The target is Cas4 from Thermofilaceae, a CRISPR-associated exonuclease; the sequence used here may cover just one domain. The binding site is a surface of helices and loops that mixes aromatic and aliphatic side chains with basic ones, and the binder is a nanobody. All structures and outcomes described here are model-based predictions, and none has been checked by experiment.

Target sequence: MSLYSLEELDLLPVVLLKEYAYCPRYAYFQFRVGGEYATPSMLVASELGAPDFEVPDGWEAYRSVYVKSRALGLHGFADAVLKRGGLVRVVEAKALTRVTRRSLFGRARHVLVQAVAYALLAEETLKATADAVIVLGSEGRVEVRVTPALRSYVVSLASSMRRSLASPEPPPRVQSWKCGYCYYRRLCRQLMP

Starting nanobody: QVQLVESGGGLVQAGGSLRLSCAASGLTFVLHDLGWFRQAPGKEREFVAAINPFGETDYADSVKGRFTISRDNSKNTQYLQMNSLKPEDTAVYYCAADPGGGGFFGDDPDYWGQGTQVTVSS

Co-folded model of the target and the binder:
Amino acid sequence: MSLYSLEELDLLPVVLLKEYAYCPRYAYFQFRVGGEYATPSMLVASELGAPDFEVPDGWEAYRSVYVKSRALGLHGFADAVLKRGGLVRVVEAKALTRVTRRSLFGRARHVLVQAVAYALLAEETLKATADAVIVLGSEGRVEVRVTPALRSYVVSLASSMRRSLASPEPPPRVQSWKCGYCYYRRLCRQLMP
Amino acid sequence: QVQLVESGGGLVQAGGSLRLSCAASGLTFVLHDLGWFRQAPGKEREFVAAINPFGETDYADSVKGRFTISRDNSKNTQYLQMNSLKPEDTAVYYCAADPGGGGFFGDDPDYWGQGTQVTVSS
Repeated sequence: MSLYSLEELDLLPVVLLKEYAYCPRYAYFQFRVGGEYATPSMLVASELGAPDFEVPDGWEAYRSVYVKSRALGLHGFADAVLKRGGLVRVVEAKALTRVTRRSLFGRARHVLVQAVAYALLAEETLKATADAVIVLGSEGRVEVRVTPALRSYVVSLASSMRRSLASPEPPPRVQSWKCGYCYYRRLCRQLMP
Repeated sequence: QVQLVESGGGLVQAGGSLRLSCAASGLTFVLHDLGWFRQAPGKEREFVAAINPFGETDYADSVKGRFTISRDNSKNTQYLQMNSLKPEDTAVYYCAADPGGGGFFGDDPDYWGQGTQVTVSS
């Protein structure tokens, strides 16, 4: 008889957490129905290209870095990790997204979540401290400190996602500007509100 | 079923204070952006205050320094402390919640309360 819960046996991709931050139902459909669901082997290499910024003096850059955390139940490939001694900084590149600090704490929060999740995973995997994340957009470069509040938010979100995905019922529908672009729009409307 | 329920509205003299509360059922606030809007008769609904899960706050210029938004995730409740009230603050106040960053940044929040009347007399 198995002694492990689903959460202990399967690591979920950070990309799914990003989708959950974007819309809980979208992530549920990704996980349960498939289509656009990213597995560890399906993490898109095209987004793992070279970050287009100068590496600061004393830092080394590593690309396509696999990171995981059993405690968070997450894994994935960070686009780049900058390392200096015991410090790391995760770089998340979004070639088609304009980024500002306001957008990362607002409408593009799912991108910030993705970057910070990788940072938390990198701490465990590389036995280092992540003091900041860097998000590179089509326009803009934003460095965000990994504060205790931001850590707590991402940890809580990961826990919330895992509970949601284990449920036989999809999470409640949340209507927003995002619904106009949703891959699962028809399926979502066919299910309970 | 999601419900947001405001309380604490009423009649108060200018210069006085009120504390509005908003409790949620069917929705857990901890991961939501929270906030308040208000609408006076014959005027458009306007933004008052917001607080995100990270504790960052934003206020309309007309209330900055006088109003303070806060949240208590353990009670699934947000609060608006309104000090130094003016007759111009008279309005129906609506609490609101948004799951993901757009609702206080140009879009309307996803969830709304029914509103509570605040009347500030001269």

Residues are numbered sequentially along each chain, not by an antibody scheme. At the outset, the binder's Leu31 (CDR1), Pro53 and Phe54 (CDR2) gather around the target's Tyr153. Binder residues Asp33, Glu56 and Asp107 form salt bridges with the target's Arg109, Arg101 and Arg107, respectively. Each mutant is built from, and compared with, the best design so far, called the incumbent.

## Mutant 1: positions 100 and 110

The first mutant changes glycine 100 to aspartate and aspartate 110 to histidine, both in CDR3. The predicted verdict is an improved binder. Gly100 only grazes the target's Gly106 and Lys178, whereas Asp100 forms a salt bridge with that lysine. The binder's His110 rests against the target's Val174, as the aspartate did. The new charge pair is a plausible source of the gain, although neither edit is tested alone. Both are carried forward.

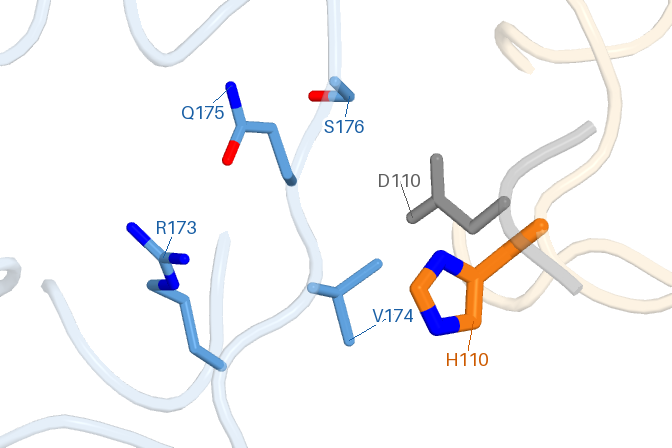
Aspartate 110 to histidine beside the target's Arg173, Val174 and Gln175, with the old side chain gray, the new one orange and target residues blue. Only one of the repeated predictions is pictured each time, with dashes for its possible hydrogen bonds; some don't hold up in repeat predictions, and the text doesn't count them.

## Mutant 2: positions 31 and 110

Leucine 31 to methionine with histidine 110 to arginine merits a look, because the pair is predicted to impair binding. Met31 keeps leucine's contacts with the target's Tyr153, Ser156 and Leu157. Arg110, however, hardly reaches the target's Val174, and the binder's Pro99 loses its contact there too. Loosening around this valine may explain the decline, but methionine cannot be cleared. The incumbent stays.

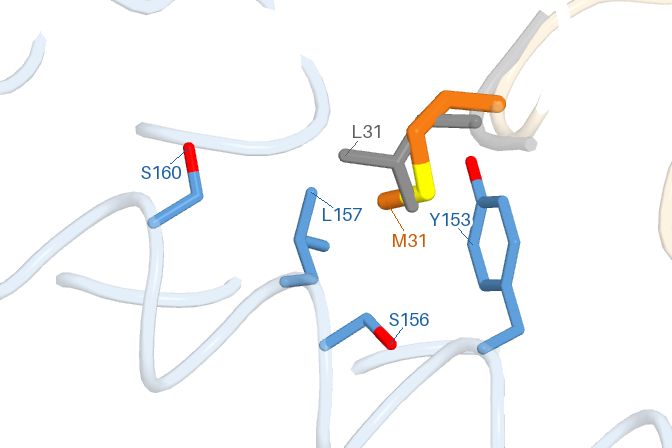
Leucine 31 to methionine beside the target's Tyr153, Ser156 and Leu157.

## Mutant 3: positions 31 and 58

With leucine 31 to glycine and aspartate 58 to glutamine, predicted binding strength is far lower than the incumbent's. The mutant cannot be placed reliably on the target, so only the former contacts can be read. Glycine removes the side chain lying against the target's Tyr153, Ser156 and Leu157, while glutamine removes the CDR2 charge paired with the target's Arg102. Either loss could matter, and neither edit is kept.

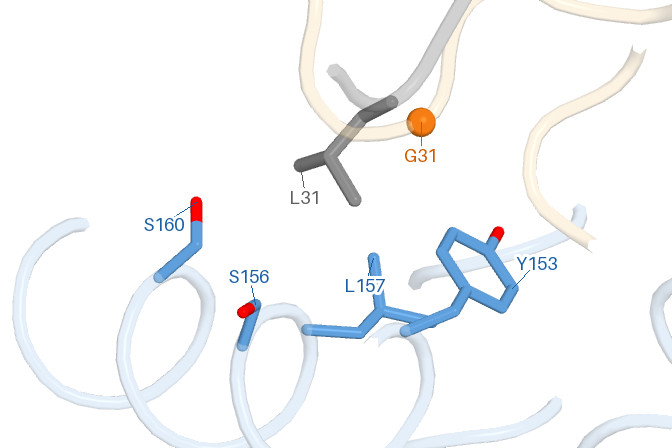
Leucine 31 to glycine, with the target's Tyr153, Ser156, Leu157 and Ser160.

## Mutant 4: positions 33, 101 and 105

Aspartate 33 to lysine, glycine 101 to serine and phenylalanine 105 to leucine are together predicted to be highly detrimental to binding. No dependable arrangement of the complex emerges. In the incumbent, Asp33 pairs with the target's Arg109, Gly101 skims Gly106 and Arg109, and the binder's Phe105 leans on the target's Arg102 and Arg107. Reversing the charge opposite Arg109 is a natural suspect, though it is not isolated. The edits are discarded.

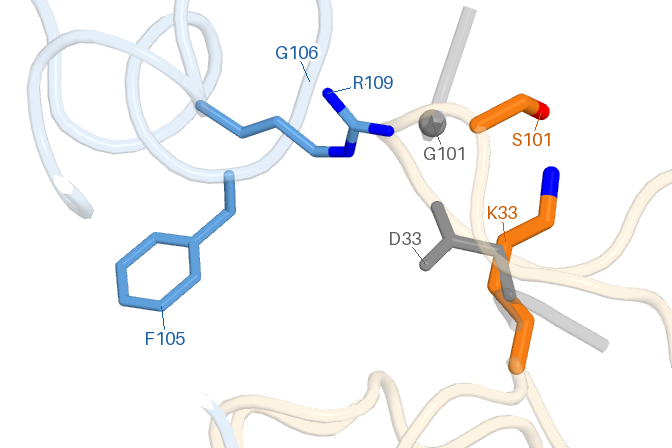
Glycine 101 to serine and aspartate 33 to lysine near the target's Phe105, Gly106 and Arg109.

## Mutant 5: positions 52, 54 and 100

This mutant combines asparagine 52 to tryptophan, phenylalanine 54 to arginine and aspartate 100 to isoleucine. The computed verdict is a severely impaired binder, whose placement is uncertain. Phe54 had nestled among the target's Phe105, Arg109, Leu150 and Tyr153, a largely nonpolar, partly basic setting that probably suits arginine poorly. Tryptophan adds bulk where Asn52 made only glancing contact, and isoleucine cannot form the salt bridge to the target's Lys178. The incumbent is retained.

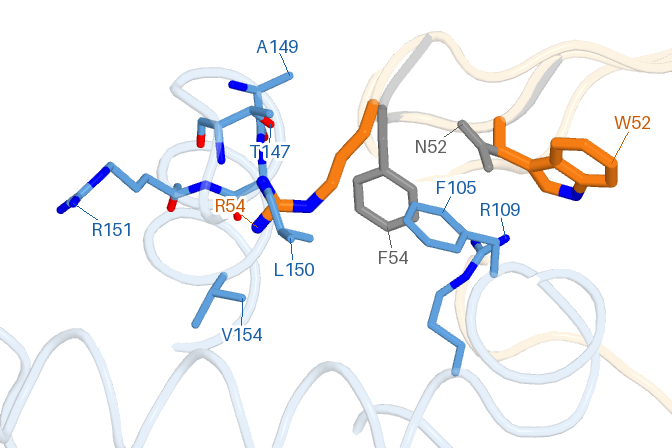
Phenylalanine 54 to arginine and asparagine 52 to tryptophan, laid onto the earlier design's pose, near the target's Phe105, Arg109 and Leu150.

## Mutant 6: position 99

Proline 99 to tyrosine merits a look, because it is predicted to improve binding greatly. Proline rests on the target's Val174. Tyrosine reaches a different patch, lying against the target's Ala21, Pro24 and Leu157 and hydrogen bonding to the backbone of Tyr20. The gain belongs to this single CDR3 edit, probably because the ring covers nonpolar surface while the residue also finds a polar partner. This mutant becomes the incumbent.

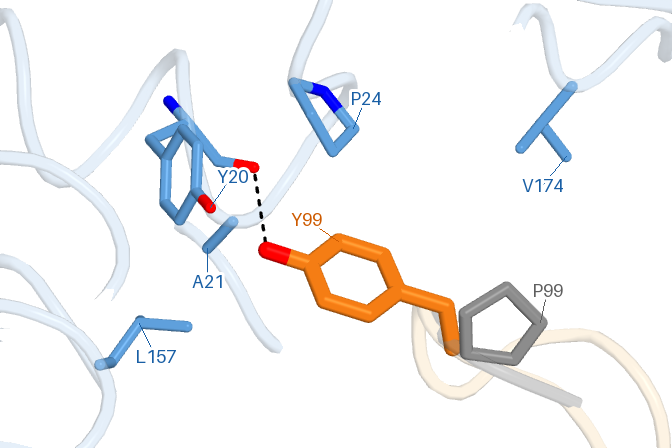
Proline 99 to tyrosine among the target's Tyr20, Ala21, Pro24, Leu157 and Val174.

## Mutant 7: positions 101, 102 and 111

After glycine 101 to aspartate, glycine 102 to glutamine and tyrosine 111 to phenylalanine, modelled binding strength is much lower than the incumbent's. The mutant has no trustworthy docked position. Both glycines had passed lightly over the target's Gly106 and Arg107, and Tyr111 had brushed its Val174. Such faint contacts do not explain the loss; CDR3 may need the glycines for their small size or backbone freedom. None of the edits is adopted.

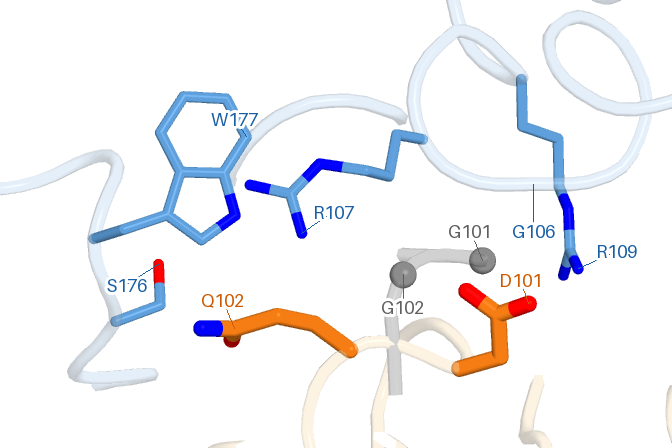
Glycine 101 to aspartate and glycine 102 to glutamine near the target's Gly106, Arg107 and Arg109.

## Mutant 8: positions 99, 101 and 107

Tyrosine 99 to lysine, glycine 101 to leucine and aspartate 107 to tyrosine are jointly expected to be very harmful to binding. The nanobody shifts on the target. Lys99 merely brushes the target's Tyr20 and Pro24, without the backbone hydrogen bond, and Leu101 finds no stable partner. Tyr107 forfeits the aspartate's salt bridge to the target's Arg107 and its hydrogen bond to Trp177. With several CDR3 attachments gone at once, blame cannot be apportioned. The incumbent stands.

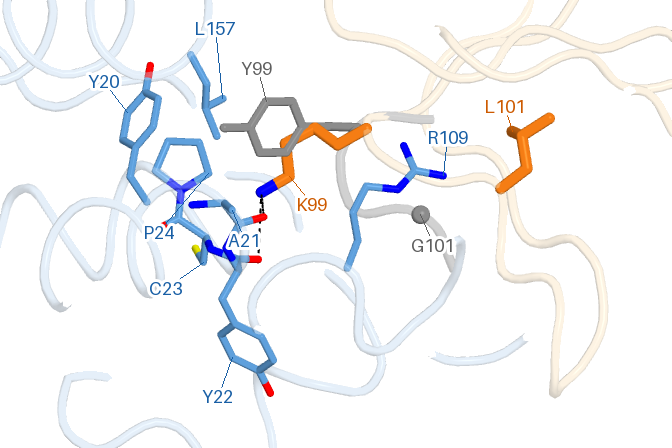
Tyrosine 99 to lysine and glycine 101 to leucine, with the target's Tyr20, Ala21, Pro24 and Arg109.

## Mutant 9: positions 31, 56 and 105

Here the edits are leucine 31 to tyrosine, glutamate 56 to arginine and phenylalanine 105 to tyrosine. The predicted verdict is a much poorer binder. Tyr31 contacts the target's Ser156, Leu157 and Ser160 but leaves Tyr153, and the binder's Tyr99 trades Leu157 for Val174. Arg56 puts a positive charge near the target's Arg101, replacing a salt bridge with probable repulsion. Tyr105 only skims the target's Arg102, which phenylalanine had lain against. The mutant is set aside.

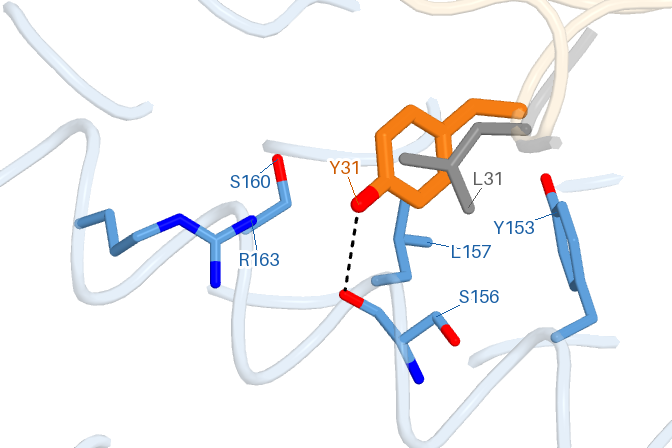
Leucine 31 to tyrosine beside the target's Tyr153, Ser156, Leu157 and Ser160.

## Mutant 10: positions 54, 99 and 105

Phenylalanine 54 to proline, tyrosine 99 to glycine and phenylalanine 105 to serine merit a look, because together they sharply impair predicted binding. Pro54 still meets the target's Phe105 and Leu150 but no longer Arg109, Ala149 or Tyr153. Gly99 gives up the tyrosine's patch, Ser105 makes no lasting contact, and the binder's Asp107 loses its salt bridge. Replacing these rings with small residues probably leaves too little surface buried. The incumbent remains.

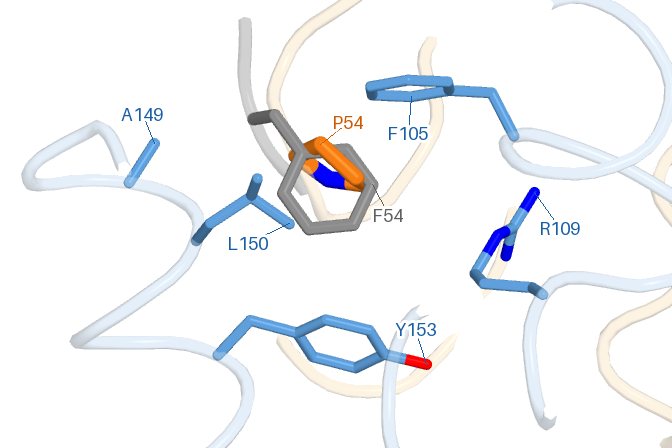
Phenylalanine 54 to proline among the target's Phe105, Arg109, Leu150 and Tyr153.

## Mutant 11: positions 30 and 31

With valine 30 to alanine and leucine 31 to isoleucine, computed binding strength seems about level with the incumbent's. Val30 has no persistent contact, and alanine only grazes the target's Tyr153. Ile31 keeps the target's Ser156 and Leu157, though not Tyr153. This helix face appears to accept either branched aliphatic residue. Without a gain, the edits are not carried forward.

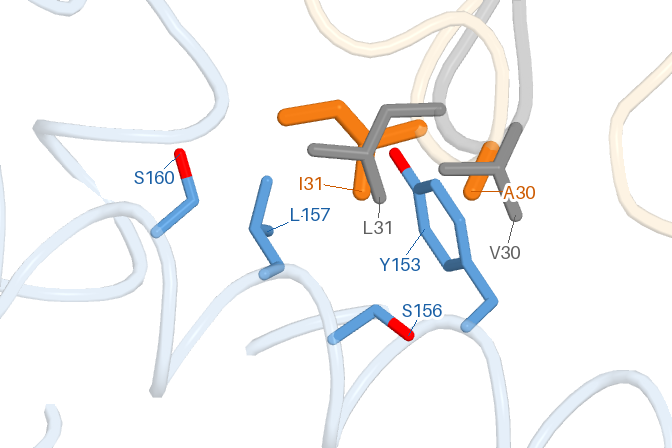
Leucine 31 to isoleucine and valine 30 to alanine beside the target's Tyr153, Ser156 and Leu157.

## Mutant 12: positions 31, 53 and 105

Leucine 31 to isoleucine, proline 53 to valine and phenylalanine 105 to leucine are, as a set, predicted to benefit binding. Ile31 retains the target's Tyr153, Ser156 and Leu157, and Val53 touches Tyr153 as proline did. Leu105 exchanges contacts with the target's Arg102 and Gly106 for a backbone hydrogen bond to its Arg107.

Elsewhere, the binder's Val2 and Val30 gain contact with the target's Pro172 and Ser156, respectively, and Tyr99 trades Leu157 for Val174. The binder's Glu56 loses both its salt bridge and its contact with the target's Phe105. The benefit may come from this broad resettling, and no single edit can claim it. All three enter the incumbent.

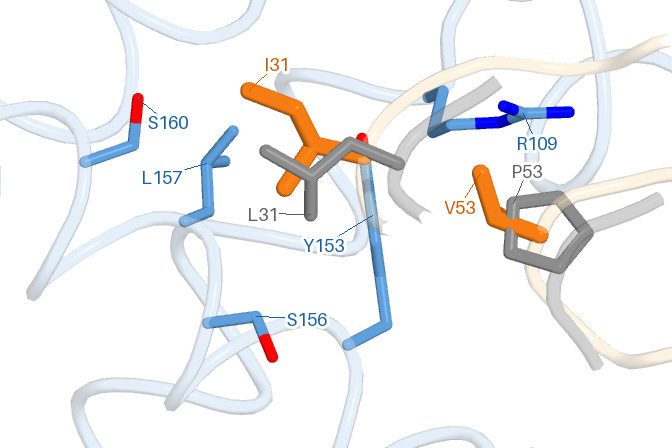
Leucine 31 to isoleucine and proline 53 to valine near the target's Tyr153, Ser156 and Leu157.

## Mutant 13: position 31

The next mutant changes isoleucine 31 to lysine. The modelled verdict is a greatly impaired binder. The contacts with the target's Tyr153, Ser156 and Leu157 vanish, Lys31 finds no steady replacement, and the nanobody adopts a different pose. Because the edit stands alone, it suggests that nonpolar contact here helps fix the binder's orientation, and that a charged side chain cannot substitute. Isoleucine is kept.

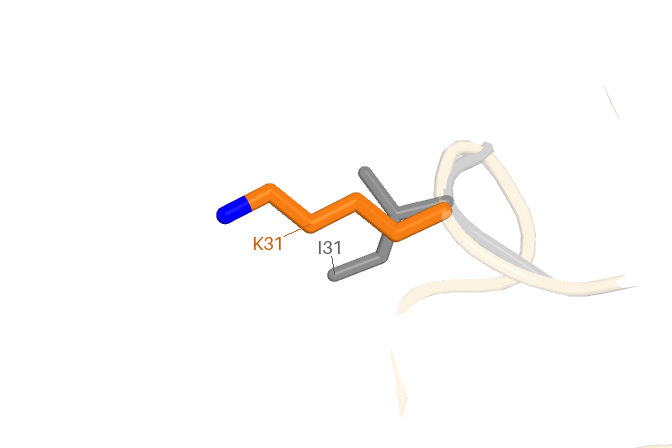
Isoleucine 31 to lysine, with the old binder laid onto the new pose and no target residue close enough to be drawn.

## Mutant 14: position 100

Aspartate 100 to tyrosine merits a look, because it is predicted to weaken binding greatly. Tyrosine lies against the target's Tyr22, Arg107, Arg109 and Lys178, and hydrogen bonds to the target's His110 and the backbones of both arginines. Yet the salt bridge to Lys178 disappears, as does that from the binder's Asp107. The binder's Val2 leaves Pro172 and its Tyr99 stops lying against Tyr20, although Phe54 and Tyr99 gain the target's Leu112 and Leu157, respectively. The new contacts apparently cannot repay the lost charge pairs and disturbed neighbours. Aspartate stays.

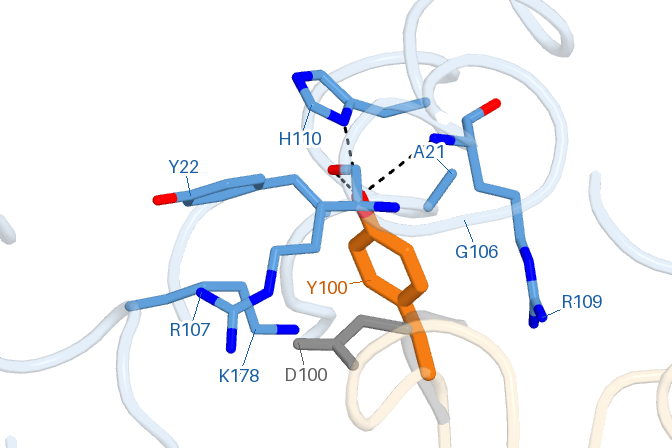
Aspartate 100 to tyrosine among the target's Tyr22, Arg107, Arg109, His110 and Lys178.

## Mutant 15: positions 33 and 101

For aspartate 33 to serine with glycine 101 to serine, predicted binding strength falls far below the incumbent's. Ser33 loses the salt bridge to the target's Arg109, and the pose shifts, bringing Ser101 against the target's Tyr153. The binder's Val2, Phe54 and Tyr99 lose contact with the target's Pro172, Leu150 and Tyr20, respectively. The salt bridge may hold the binder in register, but every mutant replacing Asp33 also replaces Gly101, so their roles cannot be separated. Both edits are dropped.

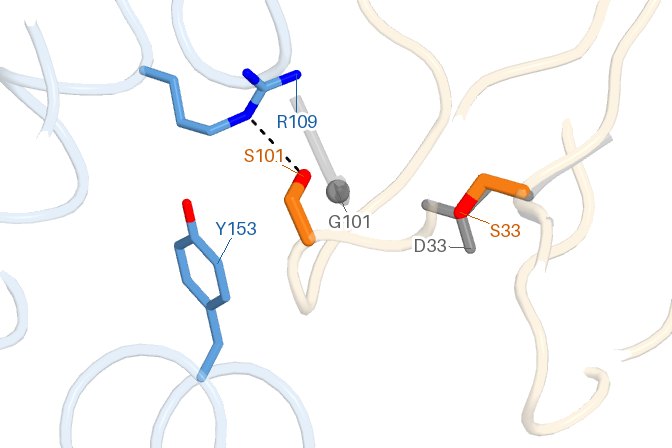
Glycine 101 to serine and aspartate 33 to serine near the target's Arg109 and Tyr153, with the old binder laid onto the new pose.

## Mutant 16: positions 30 and 99

Valine 30 to alanine with tyrosine 99 to lysine is expected to be strongly detrimental to binding. Ala30 only brushes the target's Tyr153 and Ser156, where valine rested on Ser156. Lys99 keeps the target's Pro24 but loses Tyr20, Ala21 and Val174. The binder's Val2 contact, Asp107 salt bridge and Tyr111 hydrogen bond to the target's Arg173 backbone also go. Since Ala30 was tolerated in mutant 11, lysine is the likelier cause. The incumbent is unchanged.

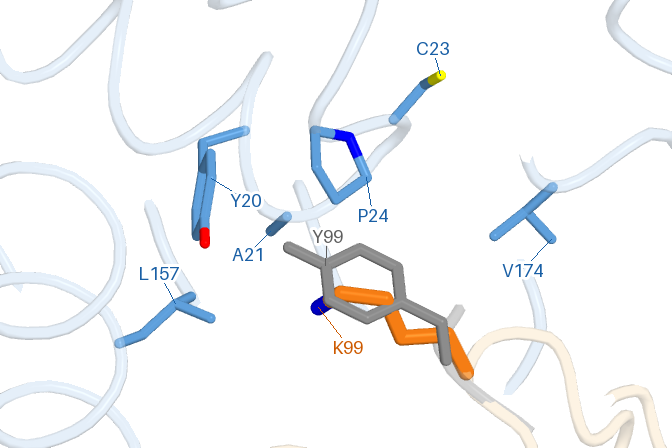
Tyrosine 99 to lysine among the target's Tyr20, Ala21, Pro24 and Val174.

## The resulting design

The best design overall is mutant 12, which differs from the start at Ile31, Val53, Tyr99, Asp100, Leu105 and His110. It is predicted to bind far better than the starting nanobody, and its interface is modelled with confidence.

Final nanobody: QVQLVESGGGLVQAGGSLRLSCAASGLTFVIHDLGWFRQAPGKEREFVAAINVFGETDYADSVKGRFTISRDNSKNTQYLQMNSLKPEDTAVYYCAADYDGGGFLGDDPHYWGQGTQVTVSS

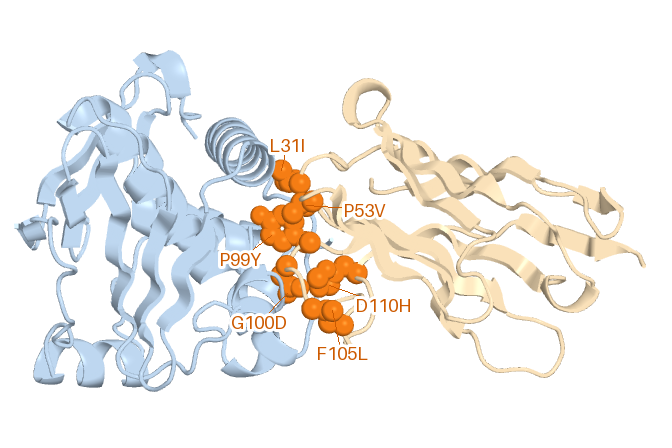
The whole final complex, with the target pale blue, the binder pale orange and side chains that differ from the start as orange spheres.

The predictions favor a binder that covers the target's nonpolar patches and meets its basic residues with acids. The clearest preferences are tyrosine at position 99, against the target's Tyr20, Ala21, Pro24 and Val174; leucine or isoleucine at 31, against Tyr153, Ser156 and Leu157; and aspartate at 100, opposite Lys178. On evidence from combined edits only, they also favor keeping the binder's aromatic Phe54 near the target's Leu150 and Tyr153, its Asp33 and Asp107 opposite Arg109 and Arg107, and its glycines at 101 and 102. Binder positions 53 and 105 accept aliphatic residues, and histidine at 110 preserves contact with the target's Val174.

The predictions disfavor positive charges on the nonpolar patches or beside the target's arginines, small residues in place of the interface rings, and bulk that adds local contacts at the expense of salt bridges.